How does a binder grip a protein strand that offers greasy side chains, polar backbone groups and nearby charges all at once? That is the problem posed by this site on an At3g52030-like F-box/WD-40 repeat protein from Rosales. Our binder is a nanobody, numbered sequentially along its chain. The structures and binding effects here all come from computation, not measurement.

The target, possibly a single domain: MAGIKTLCFNPCSHQVFAGTATGYGFCWDLRMGLLWKTRVSQNSVYSMQHQRNDASTLAVGGIDGVLRLLNQNTGEVISRCILDGYLSPSSQNTLGATQRTRGRRLSEDTAIDSILRSCRPPITCLAVGMKKVITTHNSKYIRIWKFD

The starting nanobody: QVQLVESGGGSVQAGGSLRLSCAASGYTSSIKIMGWFRQAPGKEREGVAALRTGNGYTYYADSVKGRFTVSLDNAKNTVYLQMNSLKPEDTALYYCAALVDPWRPVTSASSYDYWGQGTQVTVSA

Here is the predicted structure of the unmutated complex.
Amino acid sequence: MAGIKTLCFNPCSHQVFAGTATGYGFCWDLRMGLLWKTRVSQNSVYSMQHQRNDASTLAVGGIDGVLRLLNQNTGEVISRCILDGYLSPSSQNTLGATQRTRGRRLSEDTAIDSILRSCRPPITCLAVGMKKVITTHNSKYIRIWKFD
Amino acid sequence: QVQLVESGGGSVQAGGSLRLSCAASGYTSSIKIMGWFRQAPGKEREGVAALRTGNGYTYYADSVKGRFTVSLDNAKNTVYLQMNSLKPEDTALYYCAALVDPWRPVTSASSYDYWGQGTQVTVSA
Repeated sequence: MAGIKTLCFNPCSHQVFAGTATGYGFCWDLRMGLLWKTRVSQNSVYSMQHQRNDASTLAVGGIDGVLRLLNQNTGEVISRCILDGYLSPSSQNTLGATQRTRGRRLSEDTAIDSILRSCRPPITCLAVGMKKVITTHNSKYIRIWKFD
Repeated sequence: QVQLVESGGGSVQAGGSLRLSCAASGYTSSIKIMGWFRQAPGKEREGVAALRTGNGYTYYADSVKGRFTVSLDNAKNTVYLQMNSLKPEDTALYYCAALVDPWRPVTSASSYDYWGQGTQVTVSA
């Protein structure tokens, strides 16, 4: 049993999502019970957020630096993304202490440990918008991910 | 111990409807969740729908929402799966299952303690 590190709630579906220090994700439906339990990663989950626009996805980030999108109803991993190089803005872009980030989708057979840690700094927090994910990585910058 | 018997399977054309039944017998008071699973040839068994016996609340897989309805007749200890607007991809062996431990994941087949023998549903184009 591992400690819960993060929690989010989807009031439209009545589902509570939790992520643990050992890499598990959980989904509780407040009326049905435990819907799913999934080993999302080998290491700690630090942040989770559901996508608001009736998309059935859940964004998950943690110590391995991989942004994962899960099916909210099943907990299955839909996609895994990492930083694909840097966009190194000049000292200022339009959002001050933020940096635009290119994301790269990983193939299913890609081993996370084969990827340089500098390409996958730990995701400490995340927030989800309509076509954006915003993450923090234990640095002074907030990263804004663009999805095509 | 609990025994589950499915019935109502058969062949139907796309767009048609079928109603599956699952009669439960034995120590049925122990059952907390009744679930429906299906397995198509060459595929893994997948969860379709579930019903919590204590409050009647239901869960559906995304692939069947709006088309399938699960219901319970407490007097008969029978769970139904009404399948409307059937598609060829719904073709599978359908299983009824019972979950006793309410702390186990509803969507996982490994959570379920008792299983029926299955009833075949075939949907032709």

Initially, the binder's CDR2 loop gathers around target Arg31, Met32 and Asn73. In CDR3, Val106 and Thr107 form backbone-to-backbone hydrogen bonds with the target strand carrying Leu34 and Leu35. Each step edits the best design so far, the incumbent, and is judged against it.

Is predicted binding lower or higher after R52Y and N55T? Much lower. In the incumbent, binder Arg52 rests against target Met32 and hydrogen-bonds to its backbone, while binder Asn55 bonds to the backbone of target Arg31. The replacements may not reproduce those bonds, but the variant has no reliable placement, and we cannot apportion blame.

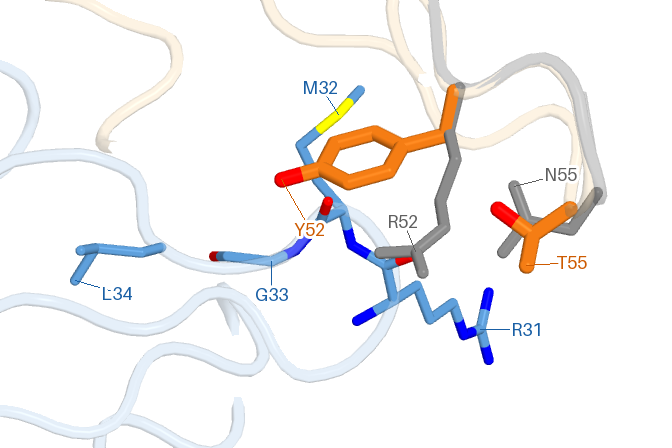
R52Y and N55T overlaid on the earlier pose near target Arg31 and Met32, with old side chains gray, new ones orange and target residues blue. The close-ups each come from a single predicted structure, whose polar contacts are dashed; the text goes by what most predictions agree on, which may be fewer bonds.

Is the I33L, R104Y variant predicted to bind more strongly? No, far more weakly. Binder Ile33, in CDR1, only grazes target Met32, and Arg104, in CDR3, only grazes target Leu34. Such faint contacts do not explain why the variant finds no dependable binding mode. Perhaps one of these residues supports the loops' shape.

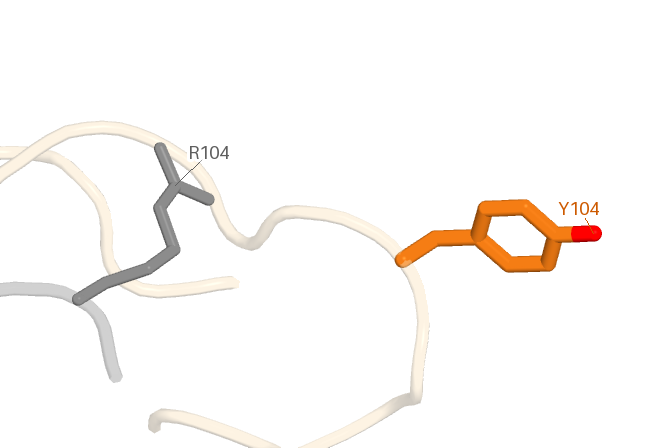
R104Y overlaid on the earlier pose, with no target residue near enough to draw.

Following Y59R and P105A, how does the binder compare with the incumbent? It is expected to bind comparably. Binder Arg59 keeps the tyrosine's packing on target Met32 and Leu35 and adds a salt bridge to Asp29. But Ala105 gives up most of proline's contact with target Leu34 and Trp36, binder Val106 loses its backbone bond to Leu35, and binder Asp62 leaves target Asn73. Gains and losses may cancel, and the incumbent stays.

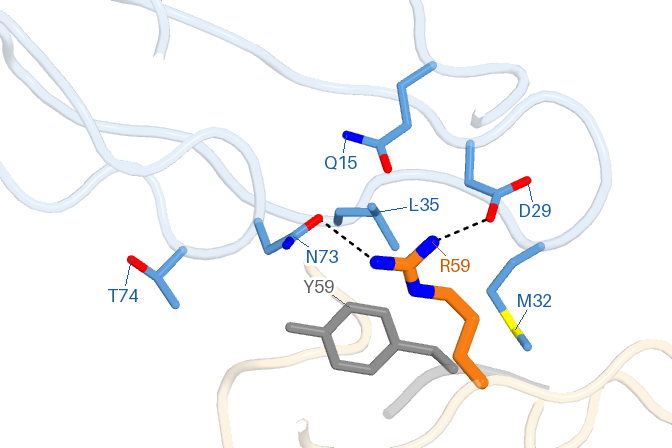
Y59R among target Asp29, Met32, Leu35 and Asn73.

Do Y59W and P105N lower or raise predicted binding? They lower it. Binder Trp59 lies against target Met32 and Leu35 but lacks tyrosine's hold on Asn73, and Asn105 retains Leu34 but not Trp36. Binder Val106 and Thr107 both lose their backbone bonds to target Leu35, so weakened strand pairing is a plausible cause.

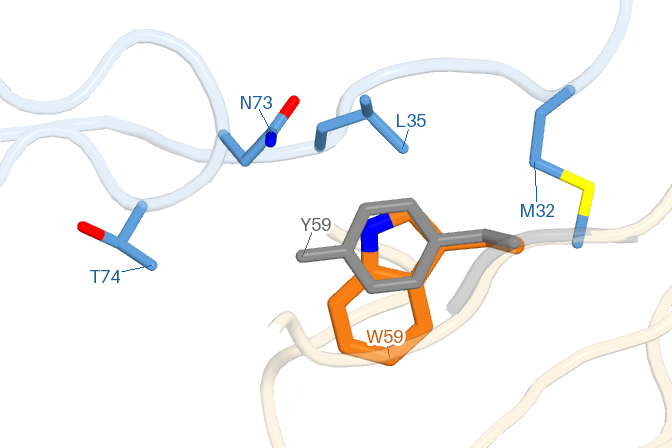
Y59W beside target Met32, Leu35 and Asn73.

Should we expect Y59E to strengthen binding? No, the prediction is far weaker, with no trustworthy pose. Binder Tyr59 covers target Met32 and Leu35, and glutamate would bring a negative charge to that greasy patch. Since arginine here reaches target Asp29, repulsion from that aspartate is also plausible.

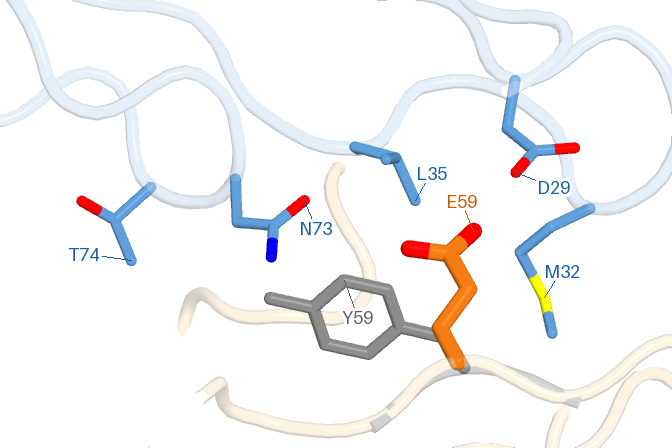
Y59E overlaid on the earlier pose near target Asp29, Met32 and Leu35.

With W103L in CDR3, how does the binder fare? Its modelled binding is comparable, and the edit is not kept. Binder Trp103 merely brushes target Trp28 and Leu34, and leucine still brushes Leu34. The large ring apparently contributes little.

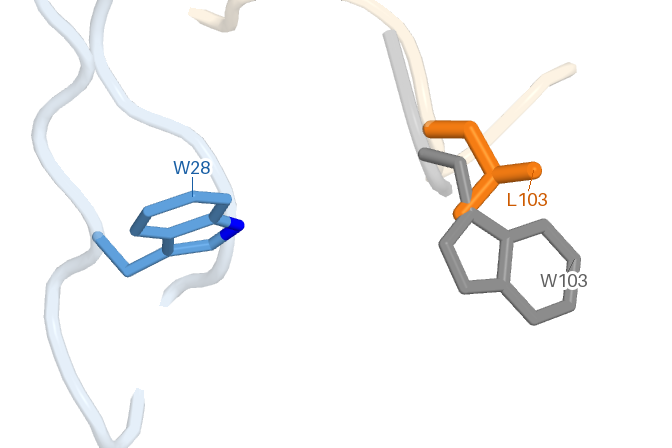
W103L near target Trp28.

Is computed binding lower or higher after Y57W and P105M? Lower. Binder Tyr57 touches target Asp29, Arg31 and Met32, whereas tryptophan keeps only Arg31. Binder Met105 spreads from target Leu34 to Lys37, yet Val106 and Thr107 again lose their backbone bonds to Leu35. Wider side-chain contact may be poor compensation, though either edit could be responsible.

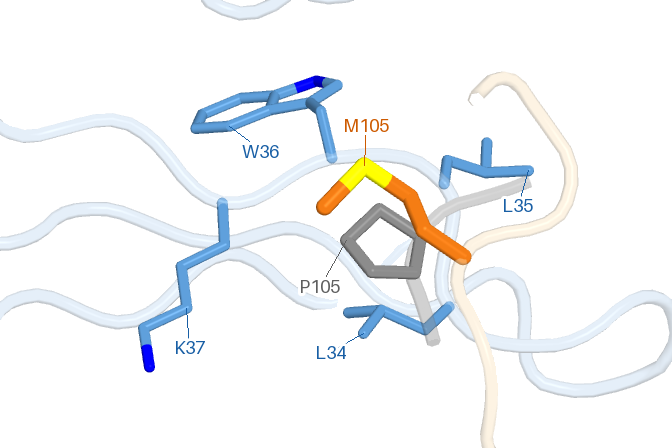
P105M along target Leu34, Leu35, Trp36 and Lys37.

Is Y59W alone predicted to bind more strongly? Yes, and it becomes the incumbent. Binder Trp59 gives up tyrosine's packing on target Met32 but sits against Leu35 and Asn73, hydrogen-bonding to the latter. An indole offers both a broad nonpolar face and a donor, which seems to suit this mixed patch. The earlier loss with Y59W and P105N therefore points to the asparagine.

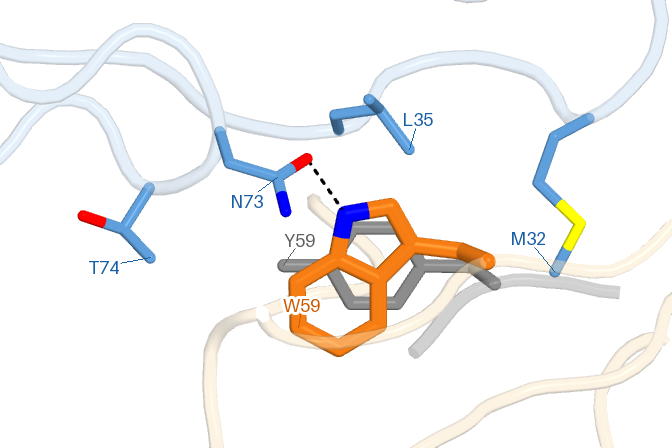
Y59W next to target Met32, Leu35 and Asn73.

Following Y57N and V106L, where does the binder stand? Level with the incumbent in predicted binding, so neither edit stays. Binder Asn57 maintains the contact with target Arg31. Leu106 adds packing on target Leu34 but loses valine's backbone bond to Leu35, while binder Ile33 slips off target Met32. It looks like an even trade.

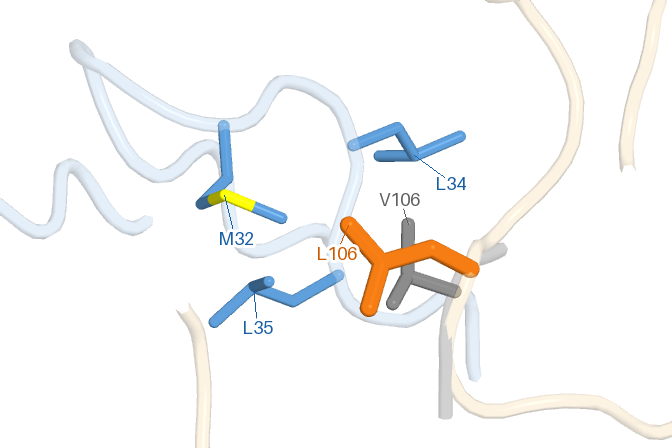
V106L among target Met32, Leu34 and Leu35.

Is modelled binding lower or higher after Y57G and W59Y? Neither; it is essentially the same. Binder Gly57 all but abandons target Arg31, while the restored Tyr59 covers Met32, Leu35 and Asn73 and bonds to the Asn73 backbone. A ring at 57 seems dispensable, and tryptophan's advantage at 59 may depend on its neighbours. The incumbent keeps Tyr57 and Trp59.

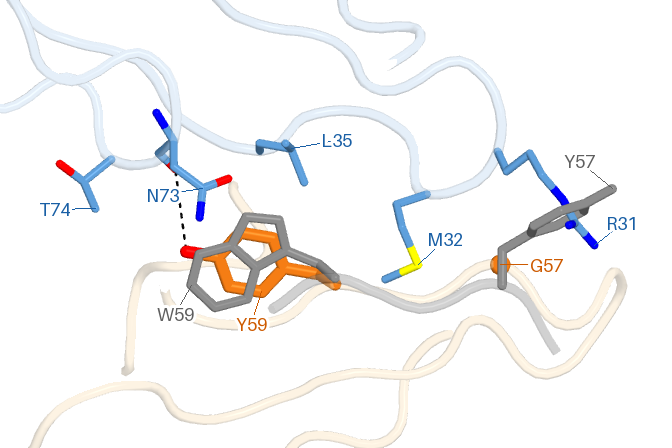
Y57G and W59Y near target Arg31, Met32, Leu35 and Asn73.

Is the Y57E variant expected to bind more strongly? No, much more weakly, and it cannot be placed with confidence. Binder Tyr57 leans on target Arg31, so you might anticipate a salt bridge from glutamate. But target Asp29 is also close. Because designs with asparagine or glycine here hold their own, the added charge is a likelier culprit than the missing ring.

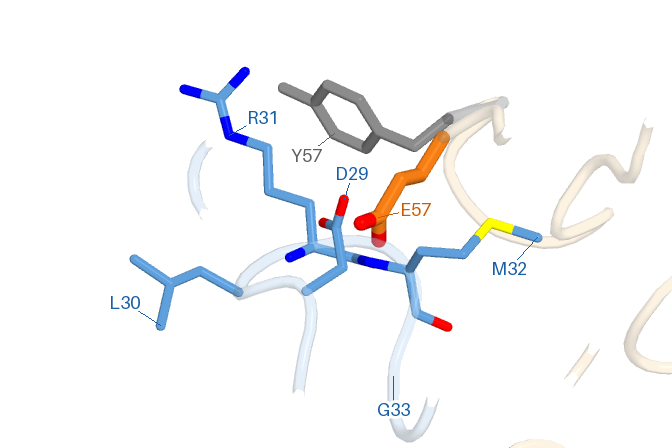
Y57E overlaid on the earlier pose near target Asp29, Arg31 and Met32.

After P105W and T107M, how does the binder compare? It is predicted to bind far worse, without a settled pose. Binder Pro105 normally meets target Leu34 and Trp36, and Thr107 both packs and hydrogen-bonds with Leu35. Changing both flanks of Val106 may upset the strand pairing, but the two effects cannot be separated.

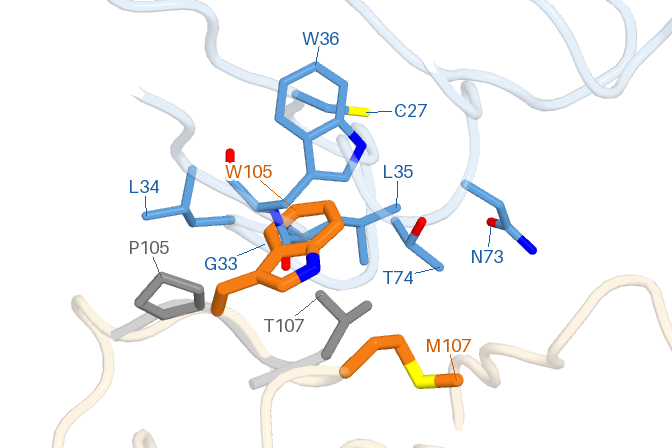
P105W and T107M overlaid on the earlier pose beside target Leu34, Leu35 and Trp36.

Does R52D move predicted binding down or up? Sharply down, leaving no credible pose. Binder Arg52 lies against target Met32 in the incumbent. Aspartate would put a negative charge near that nonpolar side chain and the backbone carbonyls around it, probably a poor match for both.

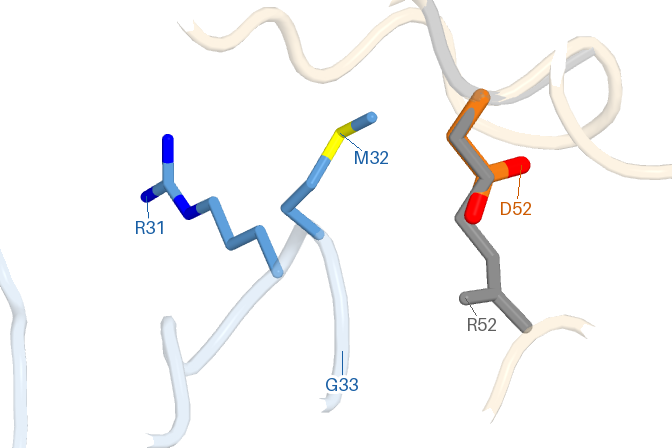
R52D overlaid on the earlier pose near target Arg31, Met32 and Gly33.

Is the T107I, S108Y variant computed to bind more strongly? Yes, and both edits enter the incumbent. Binder Ile107 sacrifices threonine's extra hydrogen bond but keeps the backbone pairing with target Leu35 and extends its packing to Trp36 and Thr74. Where Ser108 has no lasting contact, tyrosine lies against Trp36 and bonds to the backbone of target Lys37. Binder Asp62 also gains a bond to target Asn71, while Pro105 leaves Trp36. Covering more of the strand probably helps, though the credit belongs to the pair.

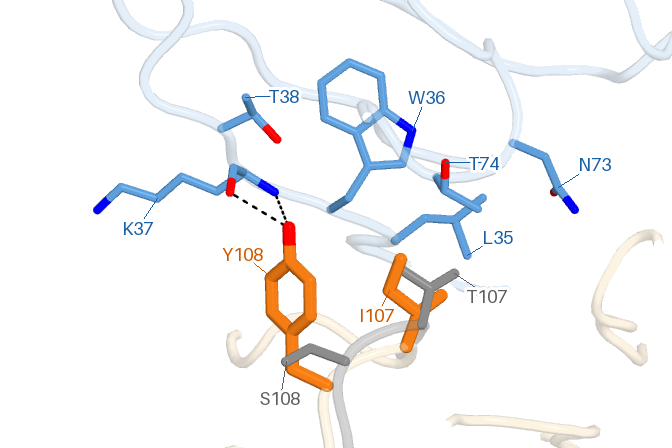
T107I and S108Y beside target Leu35, Trp36, Lys37 and Thr74.

Following P105Y, how does the binder measure up? Its predicted binding is far worse. Binder Pro105 rests on target Leu34, but tyrosine finds no stable partner, and the nanobody shifts on the target. In this setting, the original arrangement apparently cannot accommodate the edit.

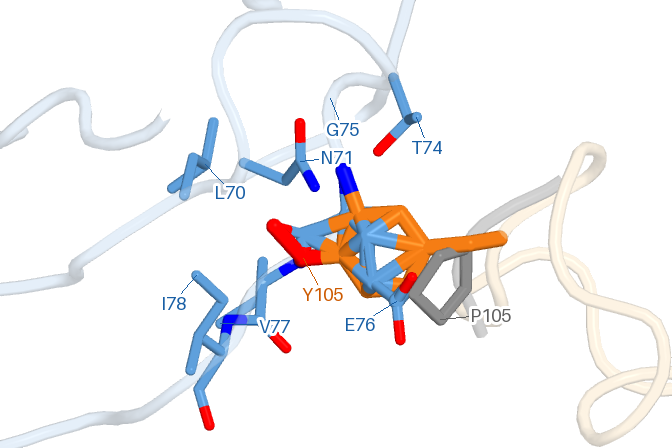
P105Y with the old binder overlaid on the new pose, near target Asn71, Thr74, Glu76 and Ile78.

Is predicted binding lower or higher when A50L accompanies P105Y? Higher, and the pair is carried forward. Binder Tyr105 now lies along target Leu34, Leu35, Trp36 and Lys37. Binder Val106 gains packing on Leu35, and Trp59 adds a bond to the backbone of target Asn73. Only A50L distinguishes this from the previous step, yet Leu50, in CDR2, skims target Met32 just as alanine does. Its contacts do not explain the rescue; it may act within the nanobody.

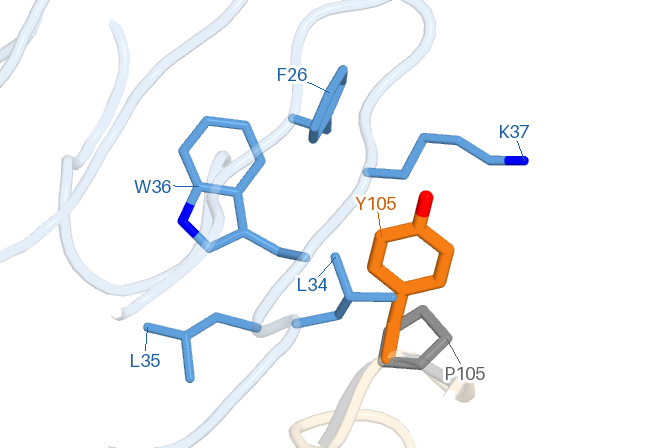
P105Y against target Phe26, Leu34, Leu35, Trp36 and Lys37.

Is the R52N variant predicted to bind more strongly? No, it appears comparable, so arginine stays. Binder Arg52 packs on target Met32 and bonds to its backbone, whereas asparagine bonds to the backbone of Arg31. Recalling aspartate, we can infer that this position needs a hydrogen-bond donor more than a positive charge.

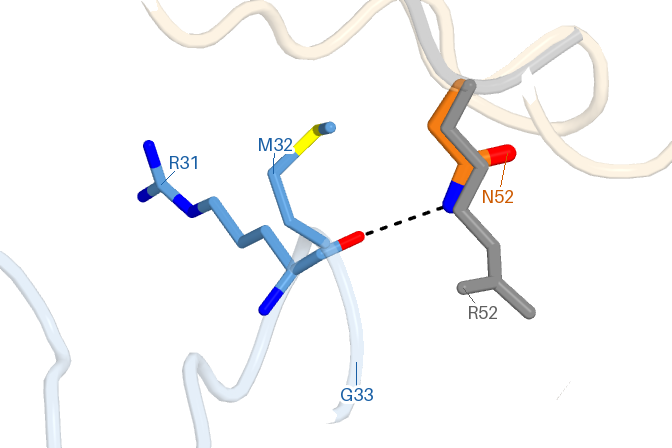
R52N beside target Arg31, Met32 and Gly33.

The best design overall carries A50L, Y59W, P105Y, T107I and S108Y. It is predicted to bind far better than the start, with a confidently modelled interface.

Its sequence: QVQLVESGGGSVQAGGSLRLSCAASGYTSSIKIMGWFRQAPGKEREGVALLRTGNGYTWYADSVKGRFTVSLDNAKNTVYLQMNSLKPEDTALYYCAALVDPWRYVIYASSYDYWGQGTQVTVSA

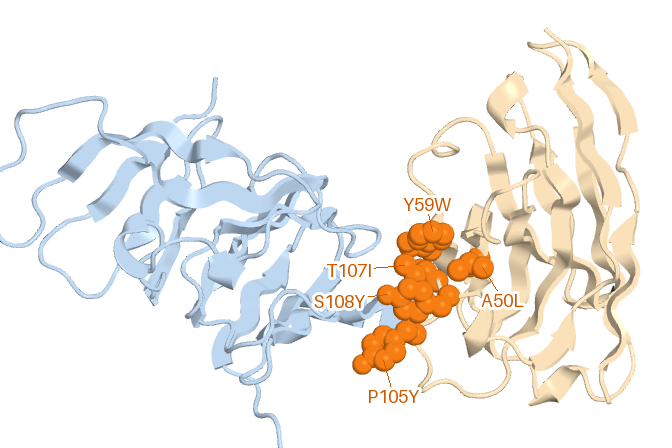
The final complex, with the target pale blue, the binder pale orange and side chains that differ from the start as orange spheres.

So what does this target want? The predictions favor backbone pairing from binder positions 106 and 107 to target Leu34 and Leu35, surrounded by hydrophobic and aromatic side chains. Val106 serves well, Ile107 and Tyr108 together cover target Trp36, and Tyr105 extends the coverage when Leu50 is present. In CDR2, they favor an aromatic donor at 59, preferably tryptophan, against target Leu35 and Asn73, and donors at 52 and 55 for the backbone of Met32 and Arg31. Framework Asp62 adds bonds to target Asn71 and Asn73, while positions 57 and 103 appear to accept smaller, uncharged residues.

The predictions argue against acidic side chains at 52, 57 or 59, and against loosening the backbone pairing at target Leu35. They also call for care at 105, where the same side chain can help or harm depending on the rest of the nanobody.